Researcher: The target is a polyketide cyclase/dehydrase from Sordariomycetes: MPEIHESITIAAPPSQVWSVLMDLESWPKWNTFVSSIEVQPPHNELAVGSKQTITINKSQSYTNVVSVLQPEKELRWNGSILTPIIFDTKHWCLLEAVDDGRSTTFTQGERFSGILAPVAAAMGKLDELREGYVRMNEDLKRAVEAGKEQSLL

The starting binder is a 126-residue nanobody: EVQLQASGGGLVQAGGSLRLSCAASGRTFSIILTAWFRQAPGKEREFVTAIVASTGSTSYTDSVKGRFTISRDNAKNTVYLEMNSLKPEDTAVYYCATLTDLRAYLGGSDKAFAYWGQGTQVTVSS

Folding the sequences together gives this model.
Amino acid sequence: MPEIHESITIAAPPSQVWSVLMDLESWPKWNTFVSSIEVQPPHNELAVGSKQTITINKSQSYTNVVSVLQPEKELRWNGSILTPIIFDTKHWCLLEAVDDGRSTTFTQGERFSGILAPVAAAMGKLDELREGYVRMNEDLKRAVEAGKEQSLL
Amino acid sequence: EVQLQASGGGLVQAGGSLRLSCAASGRTFSIILTAWFRQAPGKEREFVTAIVASTGSTSYTDSVKGRFTISRDNAKNTVYLEMNSLKPEDTAVYYCATLTDLRAYLGGSDKAFAYWGQGTQVTVSS
Repeated sequence: MPEIHESITIAAPPSQVWSVLMDLESWPKWNTFVSSIEVQPPHNELAVGSKQTITINKSQSYTNVVSVLQPEKELRWNGSILTPIIFDTKHWCLLEAVDDGRSTTFTQGERFSGILAPVAAAMGKLDELREGYVRMNEDLKRAVEAGKEQSLL
Repeated sequence: EVQLQASGGGLVQAGGSLRLSCAASGRTFSIILTAWFRQAPGKEREFVTAIVASTGSTSYTDSVKGRFTISRDNAKNTVYLEMNSLKPEDTAVYYCATLTDLRAYLGGSDKAFAYWGQGTQVTVSS
């Protein structure tokens, strides 16, 4: 099974990282990979079972469904595709407190399965996503750490 | 454009067999995957099986695994569904459909399966 696993250490507690991550309206301001994320009605915020439309690279849109939401620790979502038995994706964001809670290891992972996964890989989709998650992790680190600097005043 | 014609349905007793055909014409080179769906009265359409054109890889919903076999004849641009050990629960209209746009499918678009055949009725009596 193809899998993505990308981590970064952010010099801020999980609460501050989570706060930036949950501020979906601000994602276009800091996130160079995900240009928008919009929660579909009837929900208006992330919750287990909520559906979101995510646009990457300003051109590719995906719908996903939140499966786990544990504040300051874990966000998981699944692809919302017509026939998951043919192709399925599972995505997770994990926050682990390190350095006595002063820093966070932030991990993005994704697993692909189904008979279309090799076709998607051959078209370069897995590499595109991996590179995007690396960029997004760096962007998140920058946004969180810049906000922390501001609050010290 | 792709046109699909599904055929081979009929009435059969439980334990019997049927072979469905899905003949494709038009821009058949663009077909990435062919799938069979079925819809029983009063139920939502459900996925049954699919075959990837380039790799020949197949997938089956659990309720038909071991009883149904999907295959492709590239020379005829036709996909077959061999249905064995049929049960009354298999009674449905069977539709074939093709996927020609991977990005639309990965994005969850309702246009991912853009081309659909007319249904063929399968009735399994007890």

Where do they meet?

Modeller: Every structure and change in binding here is a computed prediction, with no laboratory measurement behind it. Numbering is sequential along each chain, not an antibody scheme. The nanobody starts on a largely hydrophobic patch that includes target loop residues Ile85, Ile86 and Ile115 and helical residues Leu116, Val119, Ala120 and Met123. All three binding loops, CDR1 to CDR3, take part, along with framework Phe47. Each mutant is compared with the reference, the best design so far.

Researcher: How does Leu33→Ile with Leu102→Ser compare with the starting design in affinity?

Modeller: Leu33 in CDR1 rests on target Ile86, Ile115 and Leu116, and Leu102 in CDR3 on target Val119, Ala120 and Met123. The mutant is predicted to fall short. Ile33 loses target Ile86, and Ser102 makes no lasting contact. Serine is probably too small and polar for that helical surface, though either substitution could be responsible.

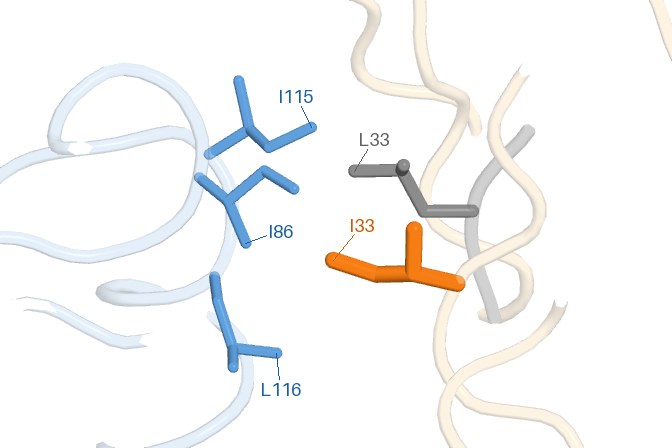
Leu33→Ile, with the old side chain gray, the new one orange, and target Ile86, Ile115 and Leu116 blue. These views use one predicted model apiece and draw its polar contacts as dashes; only those that persist from model to model count as bonds in the text.

Researcher: Sort Ser59→Trp with Arg103→Tyr: stronger binder, weaker binder or no change.

Modeller: Ser59 in CDR2 touches target Ile115, and Arg103 in CDR3 touches target Gln60. Essentially no change is predicted. The pose shifts, putting Trp59 on target Ile85 and Ile86, and Tyr103 on target Gln60, Tyr62 and Lys125. Binder Leu33 and Phe47 give up some contacts, which may offset the gains.

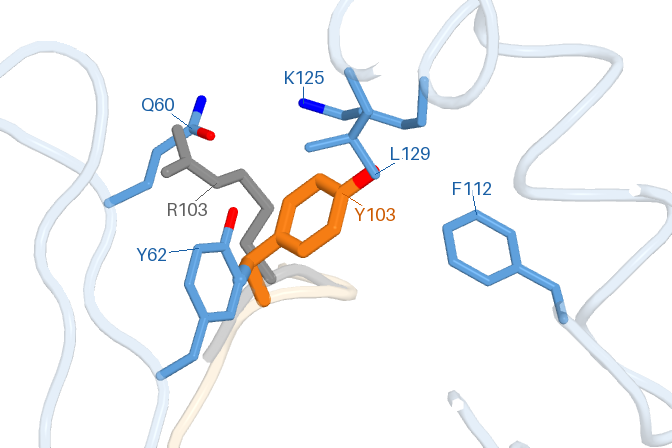
Arg103→Tyr near target Gln60, Tyr62 and Lys125, with the old binder overlaid on the new pose.

Researcher: Does Leu102→Ile alone tend to improve or spoil binding?

Modeller: The leucine covers target Val119, Ala120 and Met123. In the prediction, the substitution seems to do neither. Isoleucine keeps the same partners, suggesting that a hydrophobic side chain of equal size serves despite different branching.

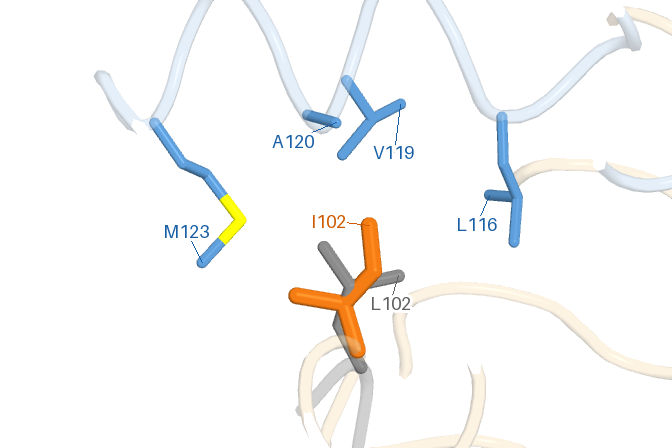
Leu102→Ile beside target Val119, Ala120 and Met123.

Researcher: How does Ser57→Arg with Leu99→Phe compare with the reference?

Modeller: Ser57 in CDR2 lies against target Ile115, while Leu99 in CDR3 grazes target Leu116. Predicted affinity matches the reference closely. Arg57 stays on Ile115 and Phe99 meets Leu116 more fully, but the added bulk finds no new partner. The starting design remains the reference.

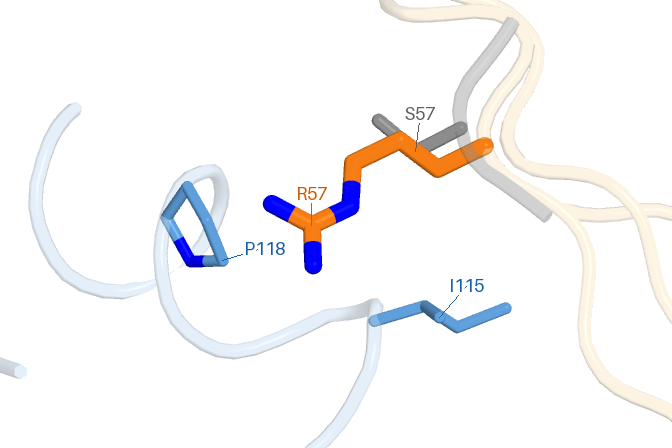
Ser57→Arg near target Ile115 and Pro118.

Researcher: Which bin fits Ala104→Gly with Leu106→Tyr: stronger, weaker or unchanged?

Modeller: Both are in CDR3, where Ala104 has no consistent contact and Leu106 touches target Phe87 and Lys125. A stronger binder is predicted, and both substitutions enter the reference. In a shifted pose, Tyr106 lies against target Tyr62, Gly79, Ser80, Ile81 and Phe87, while Gly104 brushes target Ser61 and Tyr62. The backbone of binder Gly108 gains a hydrogen bond to target Ser80. Glycine's flexibility may help the ring reach these strands, but the two effects cannot be separated.

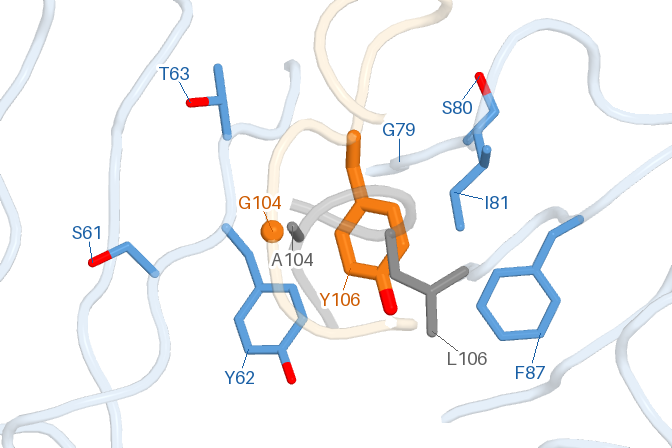
Ala104→Gly and Leu106→Tyr near target Tyr62, Ser80, Ile81 and Phe87, with the old binder overlaid on the new pose.

Researcher: Does Ala50→Ile with Asp110→Glu help or hurt binding?

Modeller: Ala50 in CDR2 just reaches target Ile86, and Asp110 in CDR3 just reaches target Leu82. The pair is expected to do neither. Ile50 settles against Ile86, while Glu110 has no stable partner. The extra hydrophobic contact may be too minor to matter.

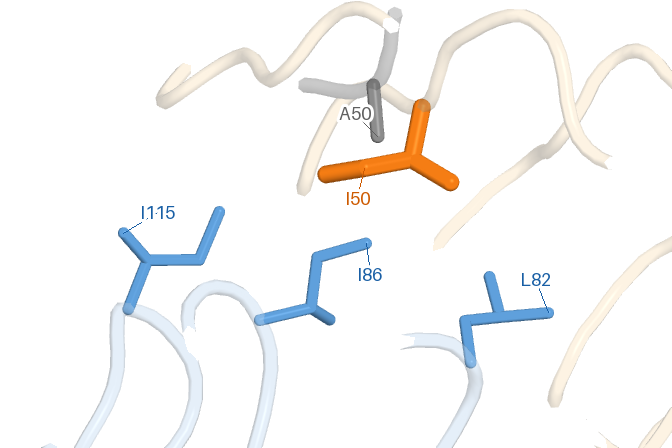
Ala50→Ile beside target Leu82, Ile86 and Ile115.

Researcher: Where does Ala50→Phe with Ser59→Gly stand against the reference?

Modeller: Both old residues lightly touch target Ile86, and binder Ser59 also skims target Ile85 and Ile115. Computed binding falls short of the reference. Phe50 covers those isoleucines, but Gly59 loses contact and binder Val52 comes off Ile115. The ring may crowd its neighbours, or glycine may loosen CDR2.

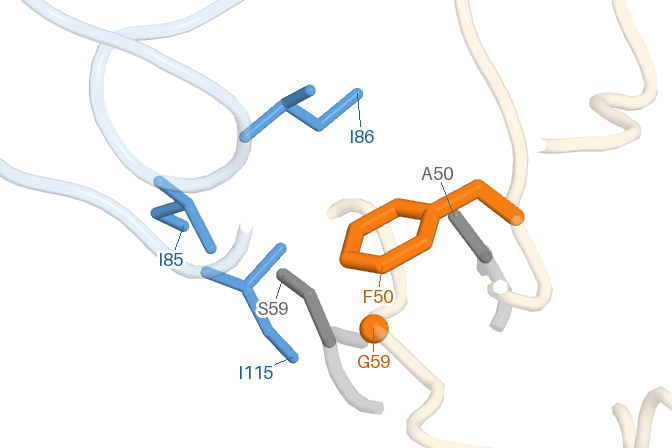
Ala50→Phe and Ser59→Gly near target Ile85, Ile86 and Ile115.

Researcher: Is Leu33→Arg with Thr55→Asp stronger, weaker or unchanged?

Modeller: Leu33 now sits on target Leu116, and Thr55 in CDR2 grazes target Val119. The prediction is a far weaker binder. No reliable pose emerges, so the new contacts are unknown. Burying arginine's charge in a hydrophobic patch is a plausible cause, though the aspartate may contribute.

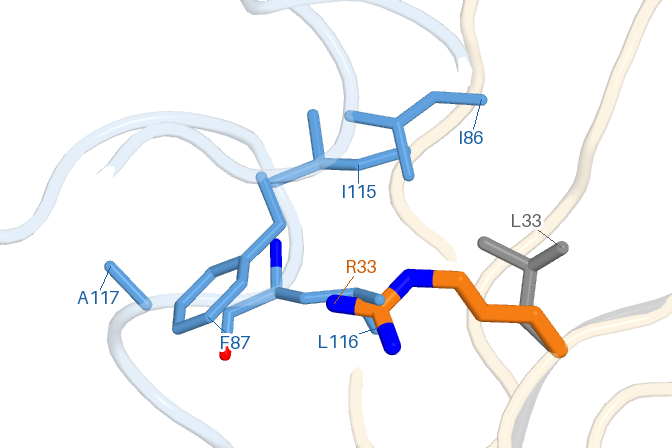
Leu33→Arg near target Ile86, Ile115 and Leu116, with the mutant overlaid on the earlier design's pose.

Researcher: Would Ser59→Thr with Arg103→Lys improve or spoil binding?

Modeller: Binder Ser59 skims target Ile85, Ile86 and Ile115. Arg103 touches target Gln60 and lies near target Lys125, another positive charge. The pair is predicted to improve binding, and both are carried forward. Thr59 fits against those isoleucines, probably through its extra methyl group. Lys103 keeps Gln60, forms a backbone hydrogen bond with target Ser61 and may ease the repulsion. Either substitution could supply the gain.

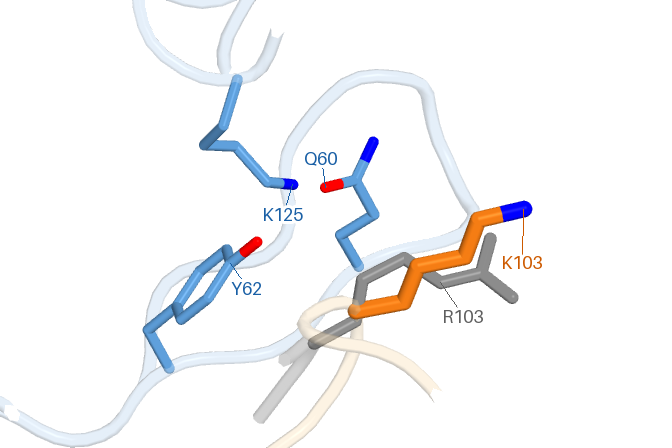
Arg103→Lys near target Gln60, Tyr62 and Lys125.

Researcher: How does Tyr105→Gln with Gly107→Phe compare?

Modeller: In this reference it is CDR3's Tyr105 that lies against target Tyr62, Ser80, Ile81 and Phe87, its backbone bonded to target Ser61. Gly107 brushes target Thr63 and Ser80. The mutant falls short in predicted affinity. Gln105 keeps much of the packing but bonds to Thr63 instead, Phe107 reaches target Val65, and binder Lys103 loses its Ser61 bond. Losing the tyrosine ring may outweigh anything phenylalanine adds.

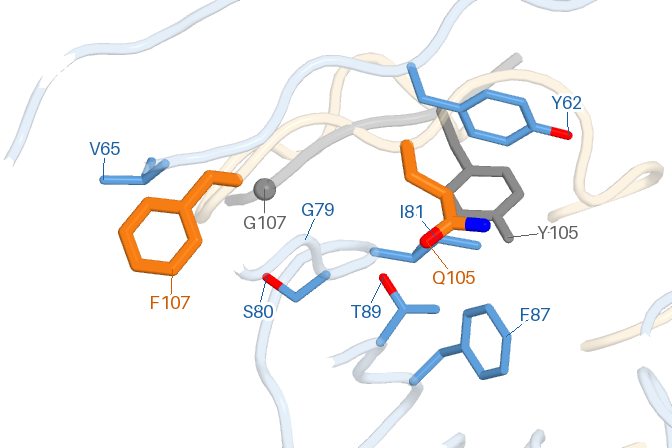
Tyr105→Gln and Gly107→Phe among target Tyr62, Val65, Ile81 and Phe87.

Researcher: Sort Leu102→Val into stronger, weaker or no change.

Modeller: Leu102 rests on target Ala120 and Met123, and its backbone hydrogen-bonds to target Tyr62. Weaker, by the prediction. Val102 touches target Ile81 and Lys125 instead, and the bond between binder Lys103 and target Ser61 disappears. Since isoleucine is tolerated in the starting design, valine probably lacks the reach this position needs.

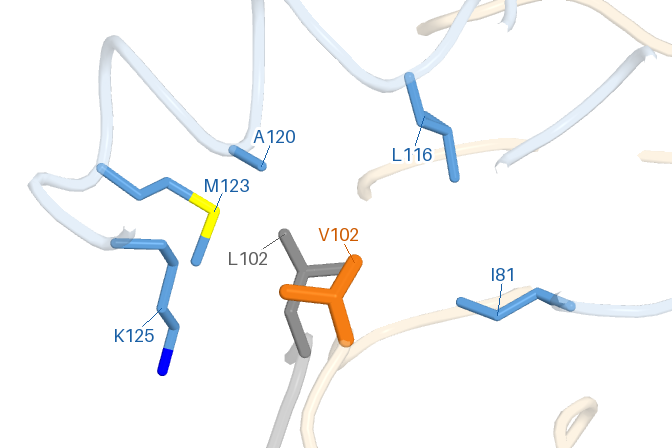
Leu102→Val among target Ile81, Ala120, Met123 and Lys125.

Researcher: Does Tyr105→Leu with Tyr106→Leu tend to improve or spoil binding?

Modeller: Tyr105 occupies the surface around target Tyr62 and Ile81, while Tyr106 only brushes target Thr63 and Ser80. The pair tends to spoil modelled binding. Leu105 retains just target Ile81 and Phe87, and Leu106 moves onto target Tyr62, Phe87 and Thr89. The backbone bonds to target Ser61 are lost, suggesting that hydrophobic packing alone does not keep CDR3 aligned with that strand.

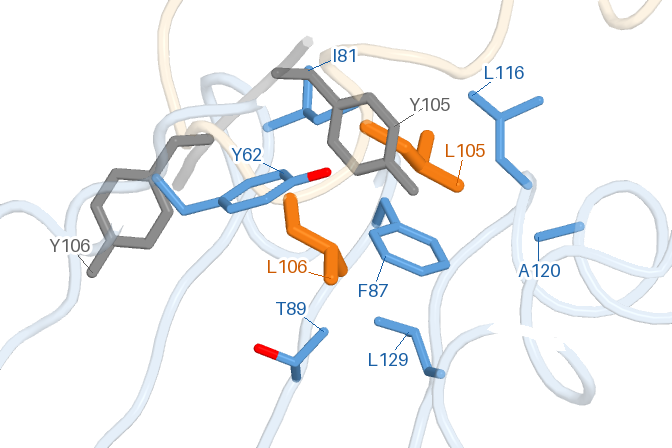
Tyr105→Leu and Tyr106→Leu near target Tyr62, Ile81 and Phe87, with the old binder overlaid on the new pose.

Researcher: How does Tyr106→Asn with Ser109→Leu fare against the reference?

Modeller: Both CDR3 residues make only glancing contacts, Tyr106 with target Thr63 and Ser80, and Ser109 with target Leu82. Expected affinity falls short. Leu109 sits more fully on Leu82, and Asn106 skims target Thr53, Ser61 and Thr63. Binder Lys103, however, loses target Gln60 and Ser61, which may cost more than the new packing returns.

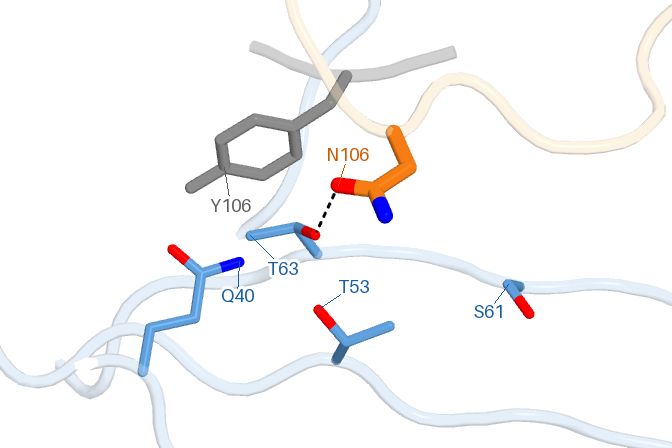
Tyr106→Asn near target Thr53, Ser61 and Thr63, with the old binder overlaid on the new pose.

Researcher: Which bin does Val52→Leu with Gly104→Val belong in?

Modeller: Val52 in CDR2 contacts target Ile115 and Leu116, and Gly104 grazes target Ser61. The mutant is predicted to bind far more weakly. Leu52 trades its partners for target Val119, Val104 finds none, and binder Lys103 loses its Ser61 bond. A branched residue at 104 may prevent a backbone shape that glycine allows, although the disturbed CDR2 packing could matter as much.

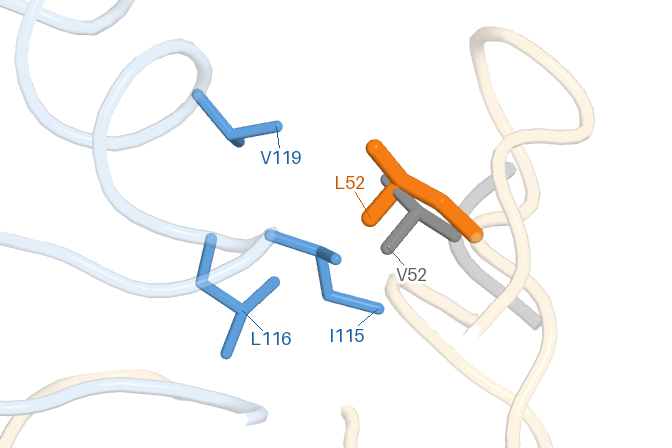
Val52→Leu beside target Ile115, Leu116 and Val119.

Researcher: Does Leu33→Phe with Tyr105→His help or hurt?

Modeller: Leu33 touches target Leu116, and Tyr105 lies against target Tyr62, Ser80, Ile81 and Phe87. The pair is predicted to hurt binding. Phe33 adds target Ile86 and Ile115, but His105 merely skims target Ser61, Tyr62 and Ser80, and the Ser61 backbone bonds vanish. The smaller, more polar ring probably fills tyrosine's place poorly, though Phe33 may share the blame.

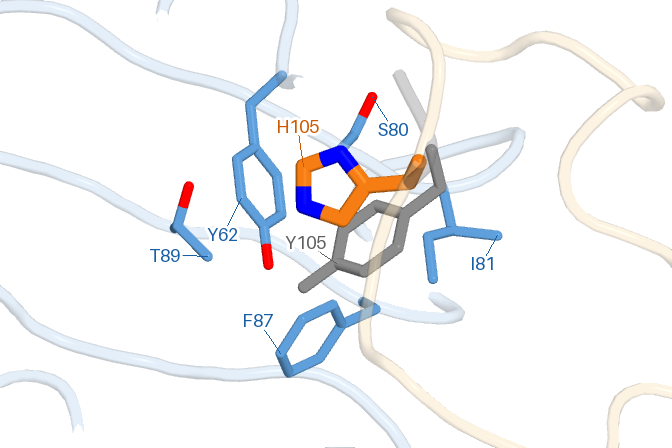
Tyr105→His among target Tyr62, Ser80, Ile81 and Phe87.

Researcher: How does Gly107→Tyr compare with the reference in affinity?

Modeller: Gly107 makes only light contact with target Thr63 and Ser80. The mutant is predicted to outperform the reference by a wide margin, and replaces it. Tyr107 spreads over target Val65, Asn78, Gly79 and Ser80, and its backbone pairs with that of Thr63. Binder Tyr105 also gains packing against target Thr63 and Asn64, plus a hydrogen bond to Asn64. This lone substitution earns the credit, probably by covering unused surface and securing CDR3 along the strand.

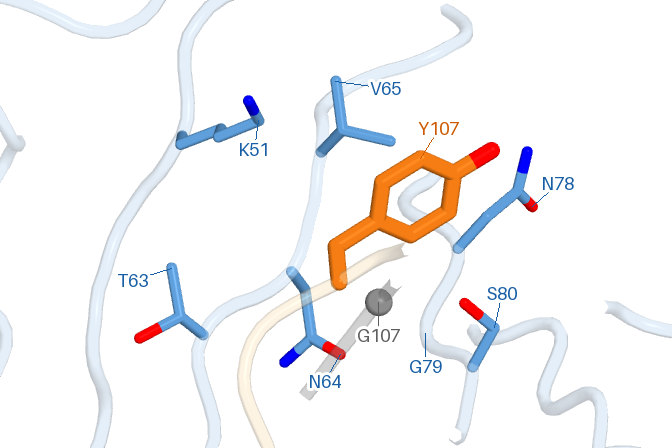
Gly107→Tyr among target Thr63, Val65, Asn78, Gly79 and Ser80.

Researcher: Sort Thr59→Ser with Tyr105→Leu: stronger, weaker or no change.

Modeller: Thr59 covers target Ile85, Ile86 and Ile115. Tyr105 contacts target Tyr62 through Asn64 and Gly79 through Ile81, hydrogen-bonding to Asn64 and Thr89. A far weaker binder is predicted. Binder Ser59 keeps only Ile85. Leu105 retains backbone bonds to target Ser61 and Thr63 and touches target Tyr62, Ile81 and Phe87, but the Asn64 and Thr89 bonds go, as does binder Gly108's bond to target Ser80. Both smaller side chains probably contribute, and neither is kept.

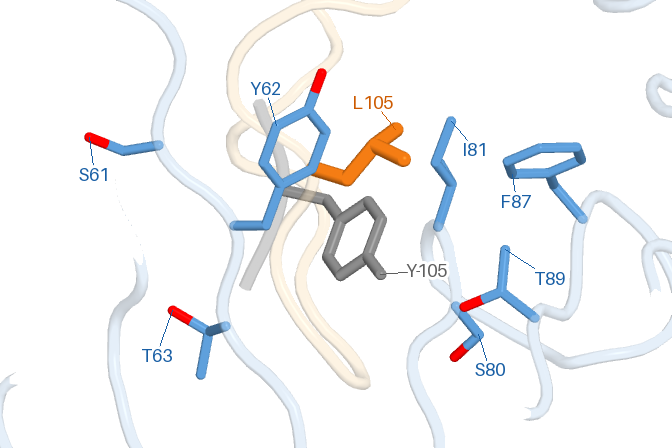
Tyr105→Leu among target Tyr62, Thr63, Ile81, Phe87 and Thr89.

Researcher: Which design is best overall?

Modeller: The one carrying Ser59→Thr, Arg103→Lys, Ala104→Gly, Leu106→Tyr and Gly107→Tyr. It is predicted to bind far better than the start, with a confidently modelled interface. Its sequence is: EVQLQASGGGLVQAGGSLRLSCAASGRTFSIILTAWFRQAPGKEREFVTAIVASTGSTTYTDSVKGRFTISRDNAKNTVYLEMNSLKPEDTAVYYCATLTDLKGYYYGSDKAFAYWGQGTQVTVSS

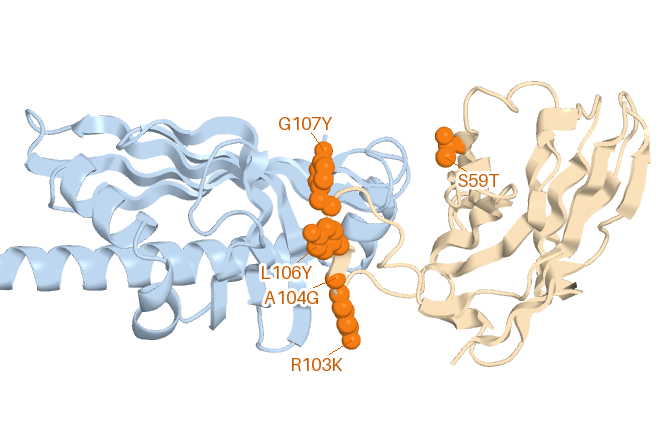
The final complex, with the target pale blue, the binder pale orange and side chains that differ from the start as orange spheres.

Researcher: What does this target want from a binder?

Modeller: The predictions favor a CDR3 whose backbone pairs with target Ser61 and Thr63, with tyrosines at binder positions 105 and 107 covering the adjoining strands. Tyr107 has the clearest support. Every mutant replacing Tyr105 fares worse, though each carries a second substitution. Lys103, Gly104 and Tyr106 are favored too, on the evidence of paired changes.

On the hydrophobic patch, the predictions favor a leucine-sized aliphatic side chain at binder 102 against target Ala120 and Met123. Binder Leu33 and Val52 cover target Leu116, and binder Thr59 meets target Ile85, Ile86 and Ile115.

They argue against shortening residue 102 and, less certainly, against charge at 33, branching at 104 or trimming 59. Extra bulk at 50, 57 or 99 brings no evident gain. Added contacts are a poor guide on their own, since every mutant that loses the backbone bond between binder Lys103 and target Ser61 is predicted to bind more weakly, whatever it gains elsewhere.